# Editing a minibinder against a bacterial transcriptional accessory protein

The starting design was a 79-residue minibinder that rested its second and third helices against the strands and loops of a bacterial transcriptional accessory protein, represented here by what may be a single domain.

Target sequence: MAFPLDPRDKIETFEFDPRVKTPEDLVTGMELPGIVTNITNFGAFVDIGVHQDGLVHISQLAYRFVKDPNEVVKLHQHVRVKVLEVDRRRHRISLTMKF

Starting design: QEIIKFTISELKKMSPSELEDLLIDIYNKVNIARYQNKKVPIIIELSYDGQSKVFEVEEPGSELRELINFIFAIIKLLQ

This is the structural model for those sequences.
């Protein structure tokens, strides 16, 4: 057991959802915790613990117009996402933060 | 070793959705290979005006982000 830090310090922890381990486990509409792994001008890639990142397209980041994804998310940020679509033939996982 | 070659002229002819599709496919290829513990980098060569810039991508992190940002910056300048 690791020695605890000062108990007055809050330590943010992250865990992937144990229901899913591979893309085959994903179902449209699942809400999952994720970690932002890459930010591009067309969206943010998010690790959801299935050995393949999903994409939150820039149009799916917020309920407003977003011209720069860095206005909404940052690299390594913990986020919650919902599965929009899984295309197994093209190896694509489409995610949204609008829910 | 996989080598993927593009000219800037070819990228410029793509619609925004076609370009996004291409970049998503490249990202996912690198990302999935990384999870499979493959150590063979994907070589991406971009050609413009008789010159080439080469990206060796083993991880989807900074190397691929650099490539994506470079492509979008060039396309934006040429609009």
């Amino acid at each position: 057991m690791a020695f605890p830090l000062d108990p007055r310090d809050k330590i943010e922890t992250f865990e992937f959802d144990p229901r899913v381990k591979t893309p085959e486990d994903l179902v449209t509409g699942m809400e999952l915790p994720g970690i932002v792994t890459n930010i591009t001008n067309f969206g943010a890639f998010v690790d959801i613990g299935v050995h393949q990142d999903g994409l939150v397209h820039i149009s799916q980041l917020a309920y407003r117009f977003v011209k720069d994804p860095n206005e909404v998310v940052k690299l390594h940020q913990h986020v919650r996402v919902k599965v929009l679509e899984v295309d197994r033939r093209r190896h694509r996982i489409s995610l949204t933060m609008k829910f | 070793q996989e080598i993927i070659k593009f000219t800037i002229s070819e990228l410029k002819k793509m619609s925004p959705s076609e370009l996004e599709d291409l970049l998503i496919d490249i990202y996912n290829k690198v990302n999935i290979a990384r999870y499979q513990n493959k150590k063979v980098p994907i070589i991406i060569e971009l050609s413009y005006d008789g010159q080439s810039k080469v990206f060796e991508v083993e991880e989807p992190g900074s190397e691929l982000r650099e490539l994506i940002n470079f492509i979008f910056a060039i396309i934006k300048l040429l609009q």

All structures and effects on binding were computed, not measured. Residues below are the binder's unless identified as the target's.

Helix 2 made most of the contacts. E20, L23 and I24 gathered around target F42, while D21 and D25 formed salt bridges with target R92, and D25 also with target R90. Further along, Y27 lay against target F45 and, like N31, hydrogen-bonded to target D53. N28, I32 and Y35 covered the patch formed by target D47, H51, Q52 and H91. From helix 3, R65, I68 and F72 met the target's stretch from N38 to F42.

## Candidate 1

The edits I24->V/Y35->I/R65->E were predicted to destabilize the complex greatly. The shorter V24 no longer reached target L55, I35 lacked the hydroxyl that had bonded to target D47, and E65 only grazed target N38 and I39. N31 and I32 lost contacts too. The interface had thinned in several places, so no single edit could be blamed.

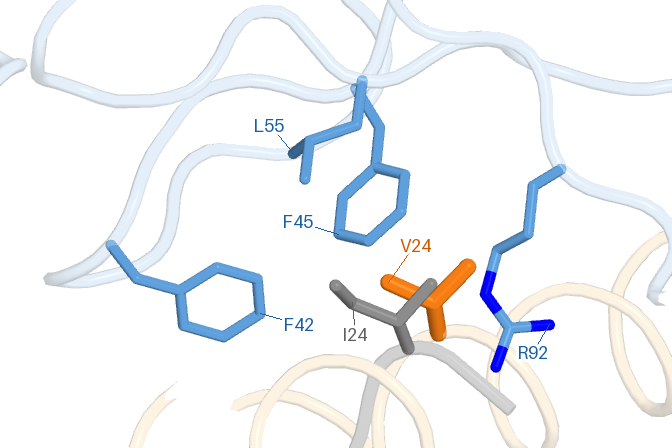
I24->V beside target F42, F45, L55 and R92, with the old side chain gray, the new one orange and target residues blue. Only one of the repeated predictions is pictured each time, with dashes for its possible hydrogen bonds; the description keeps to bonds found in a majority of the models.

## Candidate 2

With D21->E/D25->S/Y27->F, the prediction was a much less stable complex than the starting design's. E21 paired with target R90 and R92, but S25 gave up both of its predecessor's salt bridges. F27 still lay against target N38 and F45, yet without a hydroxyl it could not bond to target T37 and D53. These polar losses plausibly outweighed the new pairing.

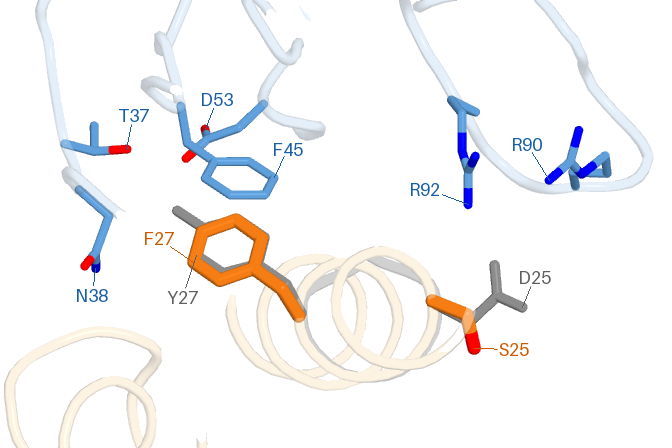
Y27->F/D25->S with target T37, N38, F45, D53, R90 and R92.

## Candidate 3

E20->D/I32->E was predicted to be strongly destabilizing, leaving the starting design in place. No reliable binding arrangement emerged, so the new contacts were unknown. Shortening E20 may have put target F42 and H57 out of reach, and E32 introduced a charge where a hydrophobic side chain had rested on target Q52 and H91.

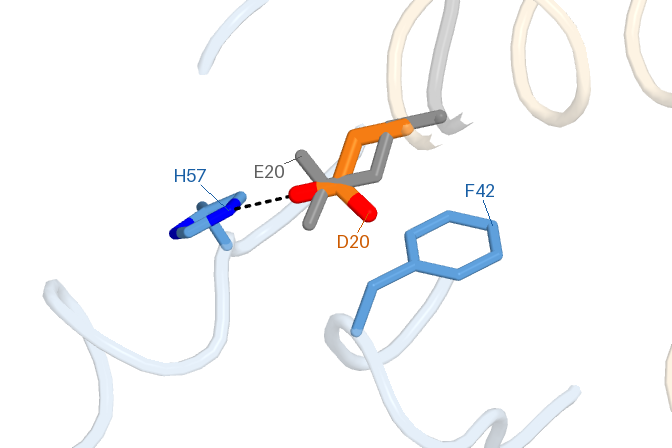
E20->D near target F42 and H57.

## Candidate 4

The pair P16->Q/R65->N was predicted to stabilize the complex, and it became the best design so far. Whereas R65 had simply leaned on target N38, N65 hydrogen-bonded to it and to the backbone of target I39, although F72 lost contact with target F42. A short amide seemed well matched to this polar strand. Position 16 made no lasting target contact in either form, but its contribution could not be separated.

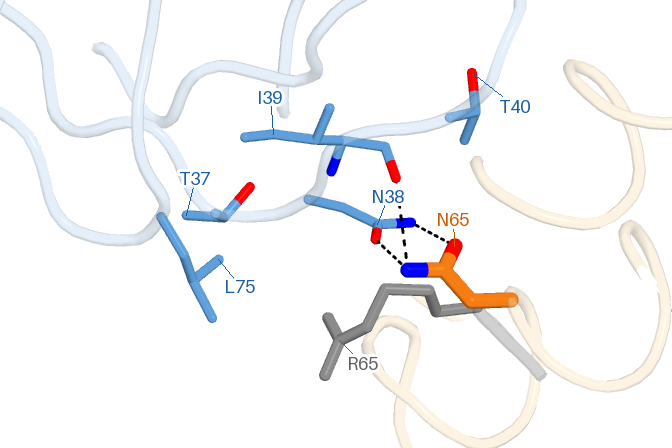
R65->N with target T37, N38, I39, T40 and L75.

## Candidate 5

Adding I4->R stabilized the modelled complex further, and the edit was carried forward. Neither side chain at this position in the first strand had steady contact with the target, and elsewhere D25 lost its salt bridge to target R90. The contacts did not explain the gain.

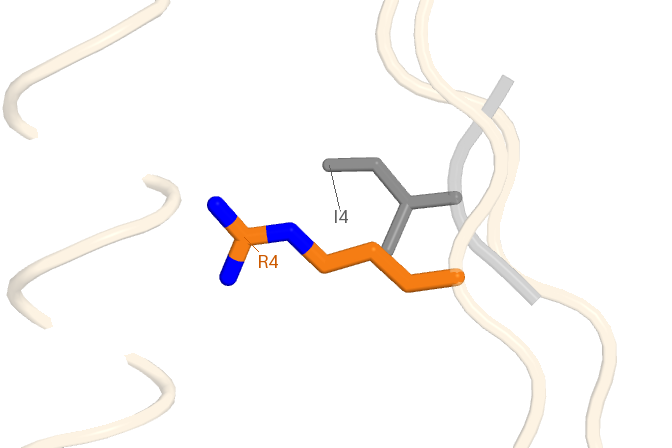
I4->R, with no target residue close enough to draw.

## Candidate 6

F6->Y left predicted stability essentially unchanged and was not kept. Both rings, also on the first strand, lacked any persistent target contact, so the added hydroxyl apparently had nothing to offer the interface.

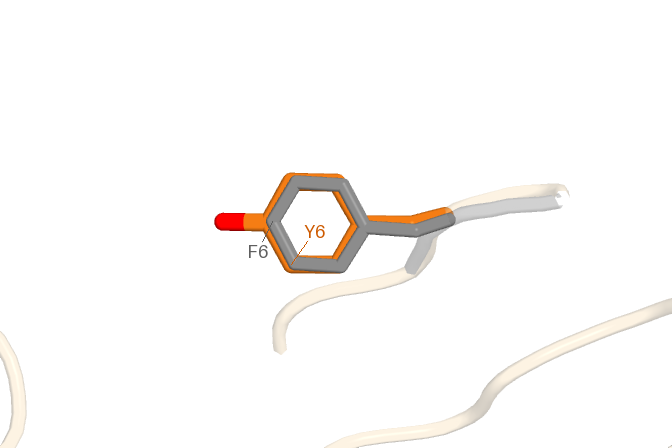
F6->Y, with no target residue near enough to show.

## Candidate 7

The single edit Y35->K was predicted to destabilize the complex. In the best design so far, Y35 hydrogen-bonded to target D47 and D53 and lay against both, as well as target H51 and Q52. Lysine made salt bridges to the two aspartates but kept only the packing on target H51, while N31 and I32 also lost contacts. Complementary charge seemed a poor exchange for the broad aromatic ring.

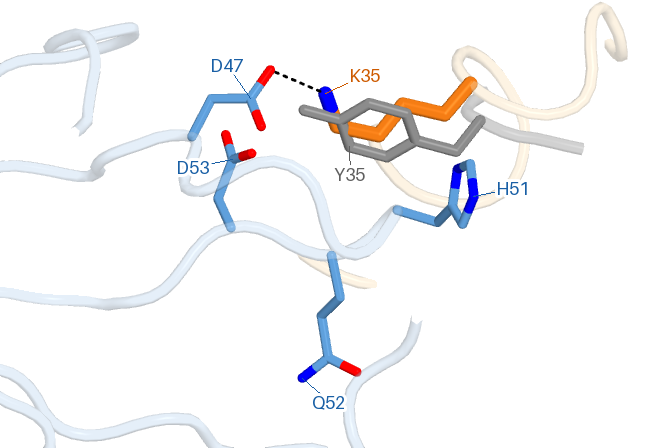
Y35->K among target D47, H51, Q52 and D53.

## Candidate 8

I74->K made no appreciable difference to computed stability, and I74 stayed. Although it belonged to helix 3, this position did not steadily engage the target as either a hydrophobic or a charged residue.

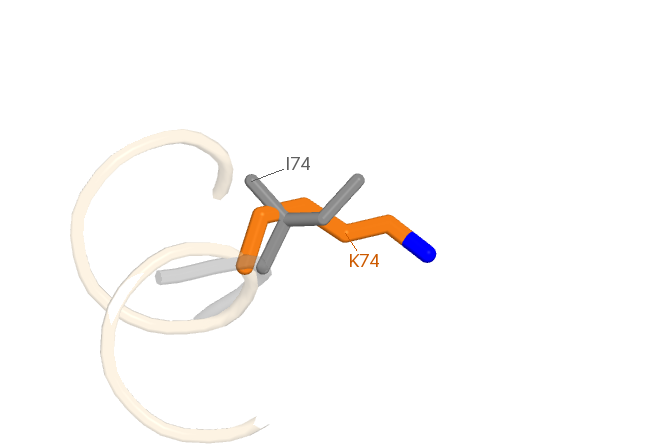
I74->K, with no target residue within drawing distance.

## Candidate 9

For Y27->G/N28->R/N31->Q, a large destabilization was predicted, and the binder could not be placed with confidence. The original residues had supplied hydrogen bonds to target T37, D53 and the backbone of target H91. Glycine removed the central ring and tends to weaken helices, while the two longer side chains may have fitted the polar network badly.

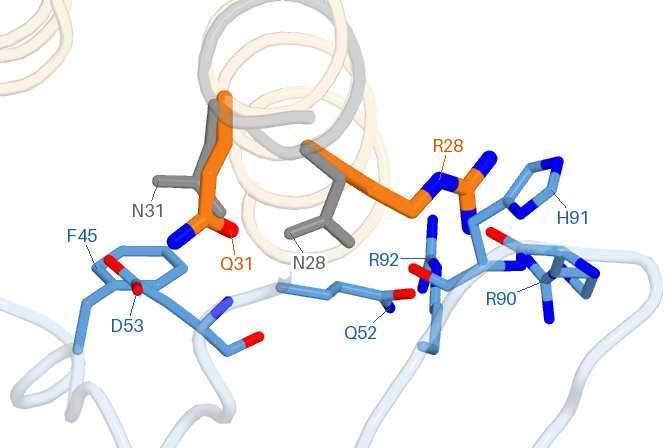
N28->R/N31->Q laid onto the earlier design's pose, with target F45, Q52, D53, R90, H91 and R92.

## Candidate 10

Together, K38->E/F72->Y lowered the predicted stability of the complex. Binder position 38, in a loop, had no steady target contact before or after. Y72 kept the contact with target N41 and added target F42, and packing increased elsewhere too. The contacts therefore gave no clear reason for the decline.

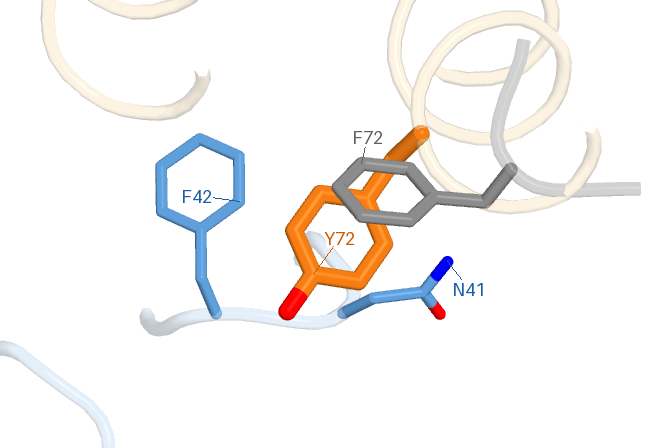
F72->Y against target N41 and F42.

## Candidate 11

L23->F/N31->K was predicted neither to stabilize nor to destabilize the complex noticeably, and it was not adopted. F23 rested on target F42 as leucine had. K31 replaced asparagine's hydrogen bonds and packing at target D53 with a salt bridge. Each exchange may have been even, or their effects may have cancelled.

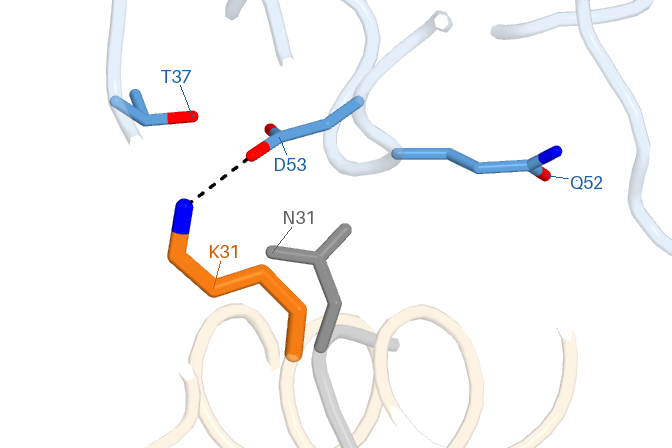
N31->K with target T37, Q52 and D53.

## Candidate 12

The edits Y27->H/Y35->Q sharply destabilized the modelled complex. H27 retained target F45 and D53 but lost target T37 and N38, and Q35 merely brushed target D47 and H51. Contacts gained elsewhere apparently could not make up for the reach and surface of the two tyrosines.

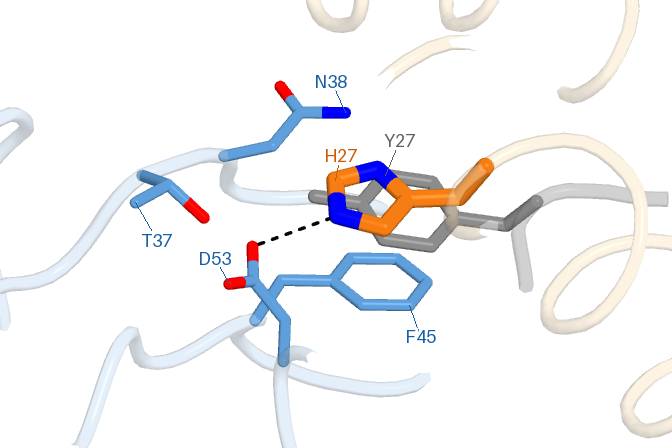
Y27->H beside target T37, N38, F45 and D53.

## Candidate 13

N65->R/F72->A was expected from the computation to destabilize the complex. Restoring arginine removed the hydrogen bond from position 65 to target N38, although Y27 gained one to that residue. The small A72 scarcely reached target N41, and I68 lost target F42. Both edits may have loosened the hold of helix 3.

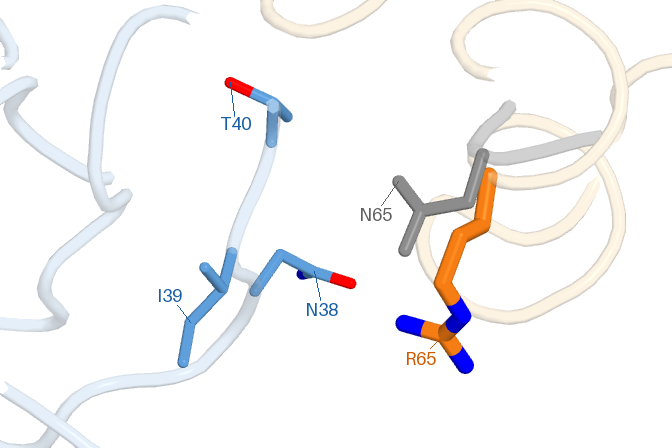
N65->R near target N38, I39 and T40.

## Candidate 14

Introducing E20->Y/N31->Y brought a large predicted loss of stability, with no dependable placement of the binder. E20 had hydrogen-bonded to target H57, and N31 to both the side chain and backbone of target D53. Bulky rings may have been hard to accommodate at these sites, though this remained conjecture.

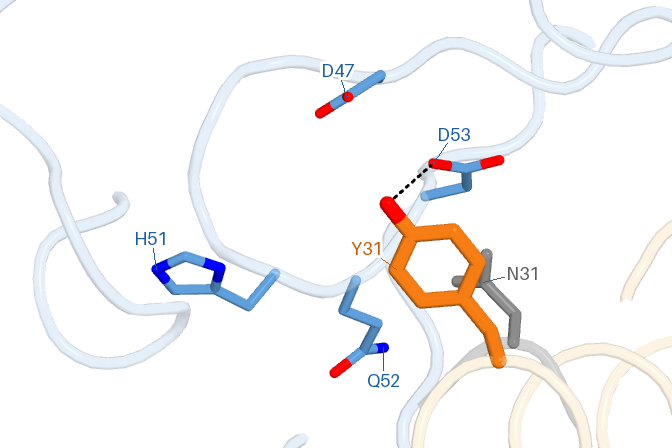
N31->Y with target D47, H51, Q52 and D53.

## Candidate 15

The combination N28->T/N31->K/L64->I was predicted to stabilize the complex, replacing candidate 5 as the best design so far. T28 traded a hydrogen bond to the backbone of target H91 for packing against target Q52 and H91. K31 both lay against target D53 and formed a salt bridge with it, while I64 just touched target N38. In candidate 11, K31 had made the salt bridge alone, so its surroundings may have mattered, but no edit could be credited individually.

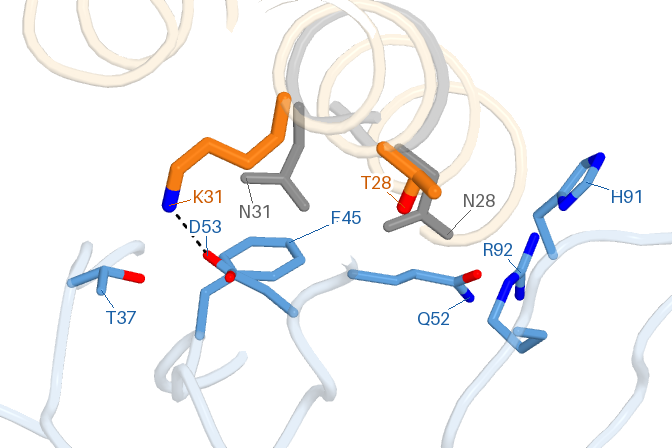
N31->K/N28->T with target T37, F45, Q52, D53, H91 and R92.

## Candidate 16

On this new background, I24->W/Y35->Q/F72->V was predicted to destabilize the complex severely. W24 reached target I93 but lost target F42. Q35 offered a bond to the backbone of target H51 in place of tyrosine's packing and bonds to target D47 and D53, and V72 hardly met target N41. Extra bulk at one site apparently did not offset these losses.

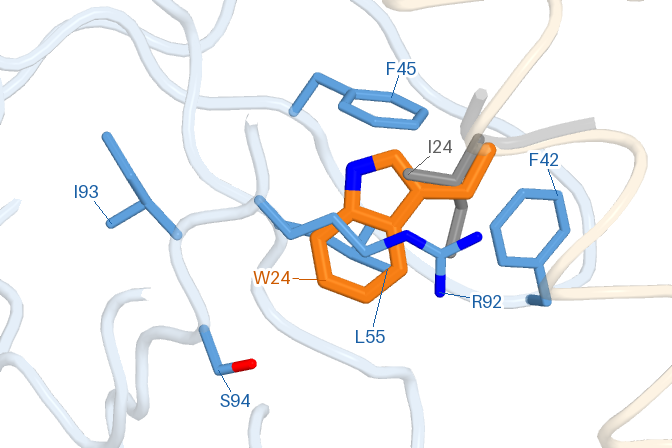
I24->W among target F42, F45, L55, R92, I93 and S94.

## Candidate 17

N65->Q alone caused a large predicted destabilization. Glutamine carries the same amide one methylene further out, yet it lost the hydrogen bond to target N38 and only skimmed target N38, I39 and T40. The exact placement of the amide therefore seemed to matter.

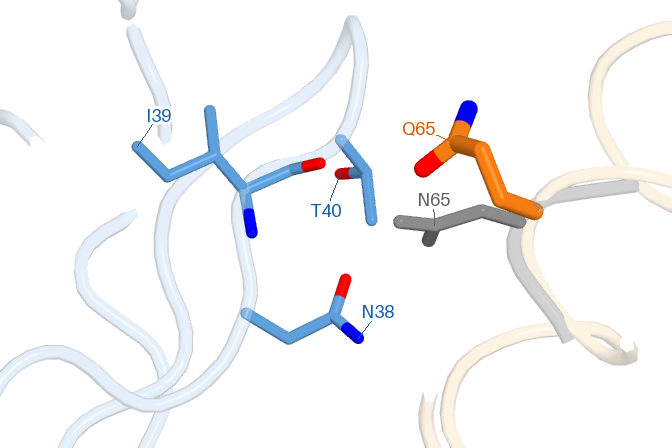
N65->Q beside target N38, I39 and T40.

## What the predictions favored

Candidate 15 was the best design overall, carrying I4->R/P16->Q/N28->T/N31->K/L64->I/R65->N. Its interface was modelled with confidence, and its complex was predicted to be far more stable than the starting one.

Final design: QEIRKFTISELKKMSQSELEDLLIDIYTKVKIARYQNKKVPIIIELSYDGQSKVFEVEEPGSEINELINFIFAIIKLLQ

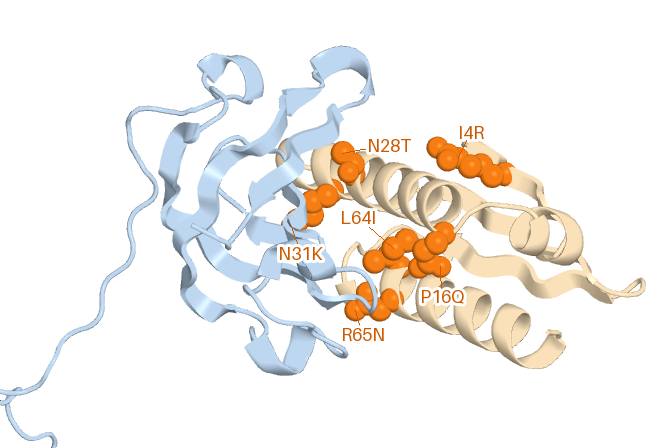
The final complex, with the target pale blue, the binder pale orange and side chains that differ from the start as orange spheres.

The predictions favored an interface carried by helix 2. Hydrophobic side chains at 23 and 24 covered target F42, with I24 also reaching target F45 and L55. Acidic E20 met target H57, and D21 paired with target R90 and R92. Tyrosines at 27 and 35 combined ring packing with hydrogen bonds around target T37, D47 and D53. Between them, T28 and I32 covered target Q52 and H91, and K31 paired with target D53. On helix 3, asparagine was preferred at 65 opposite target N38, with I68 and F72 lying along target T40 to F42. Arginine at 4 helped for reasons the contacts did not reveal.

The clearest changes to avoid, each tested alone, were lysine at 35 and glutamine at 65. The predictions also disfavored replacing E20, I24, Y27 or F72, although that evidence came only from combined edits.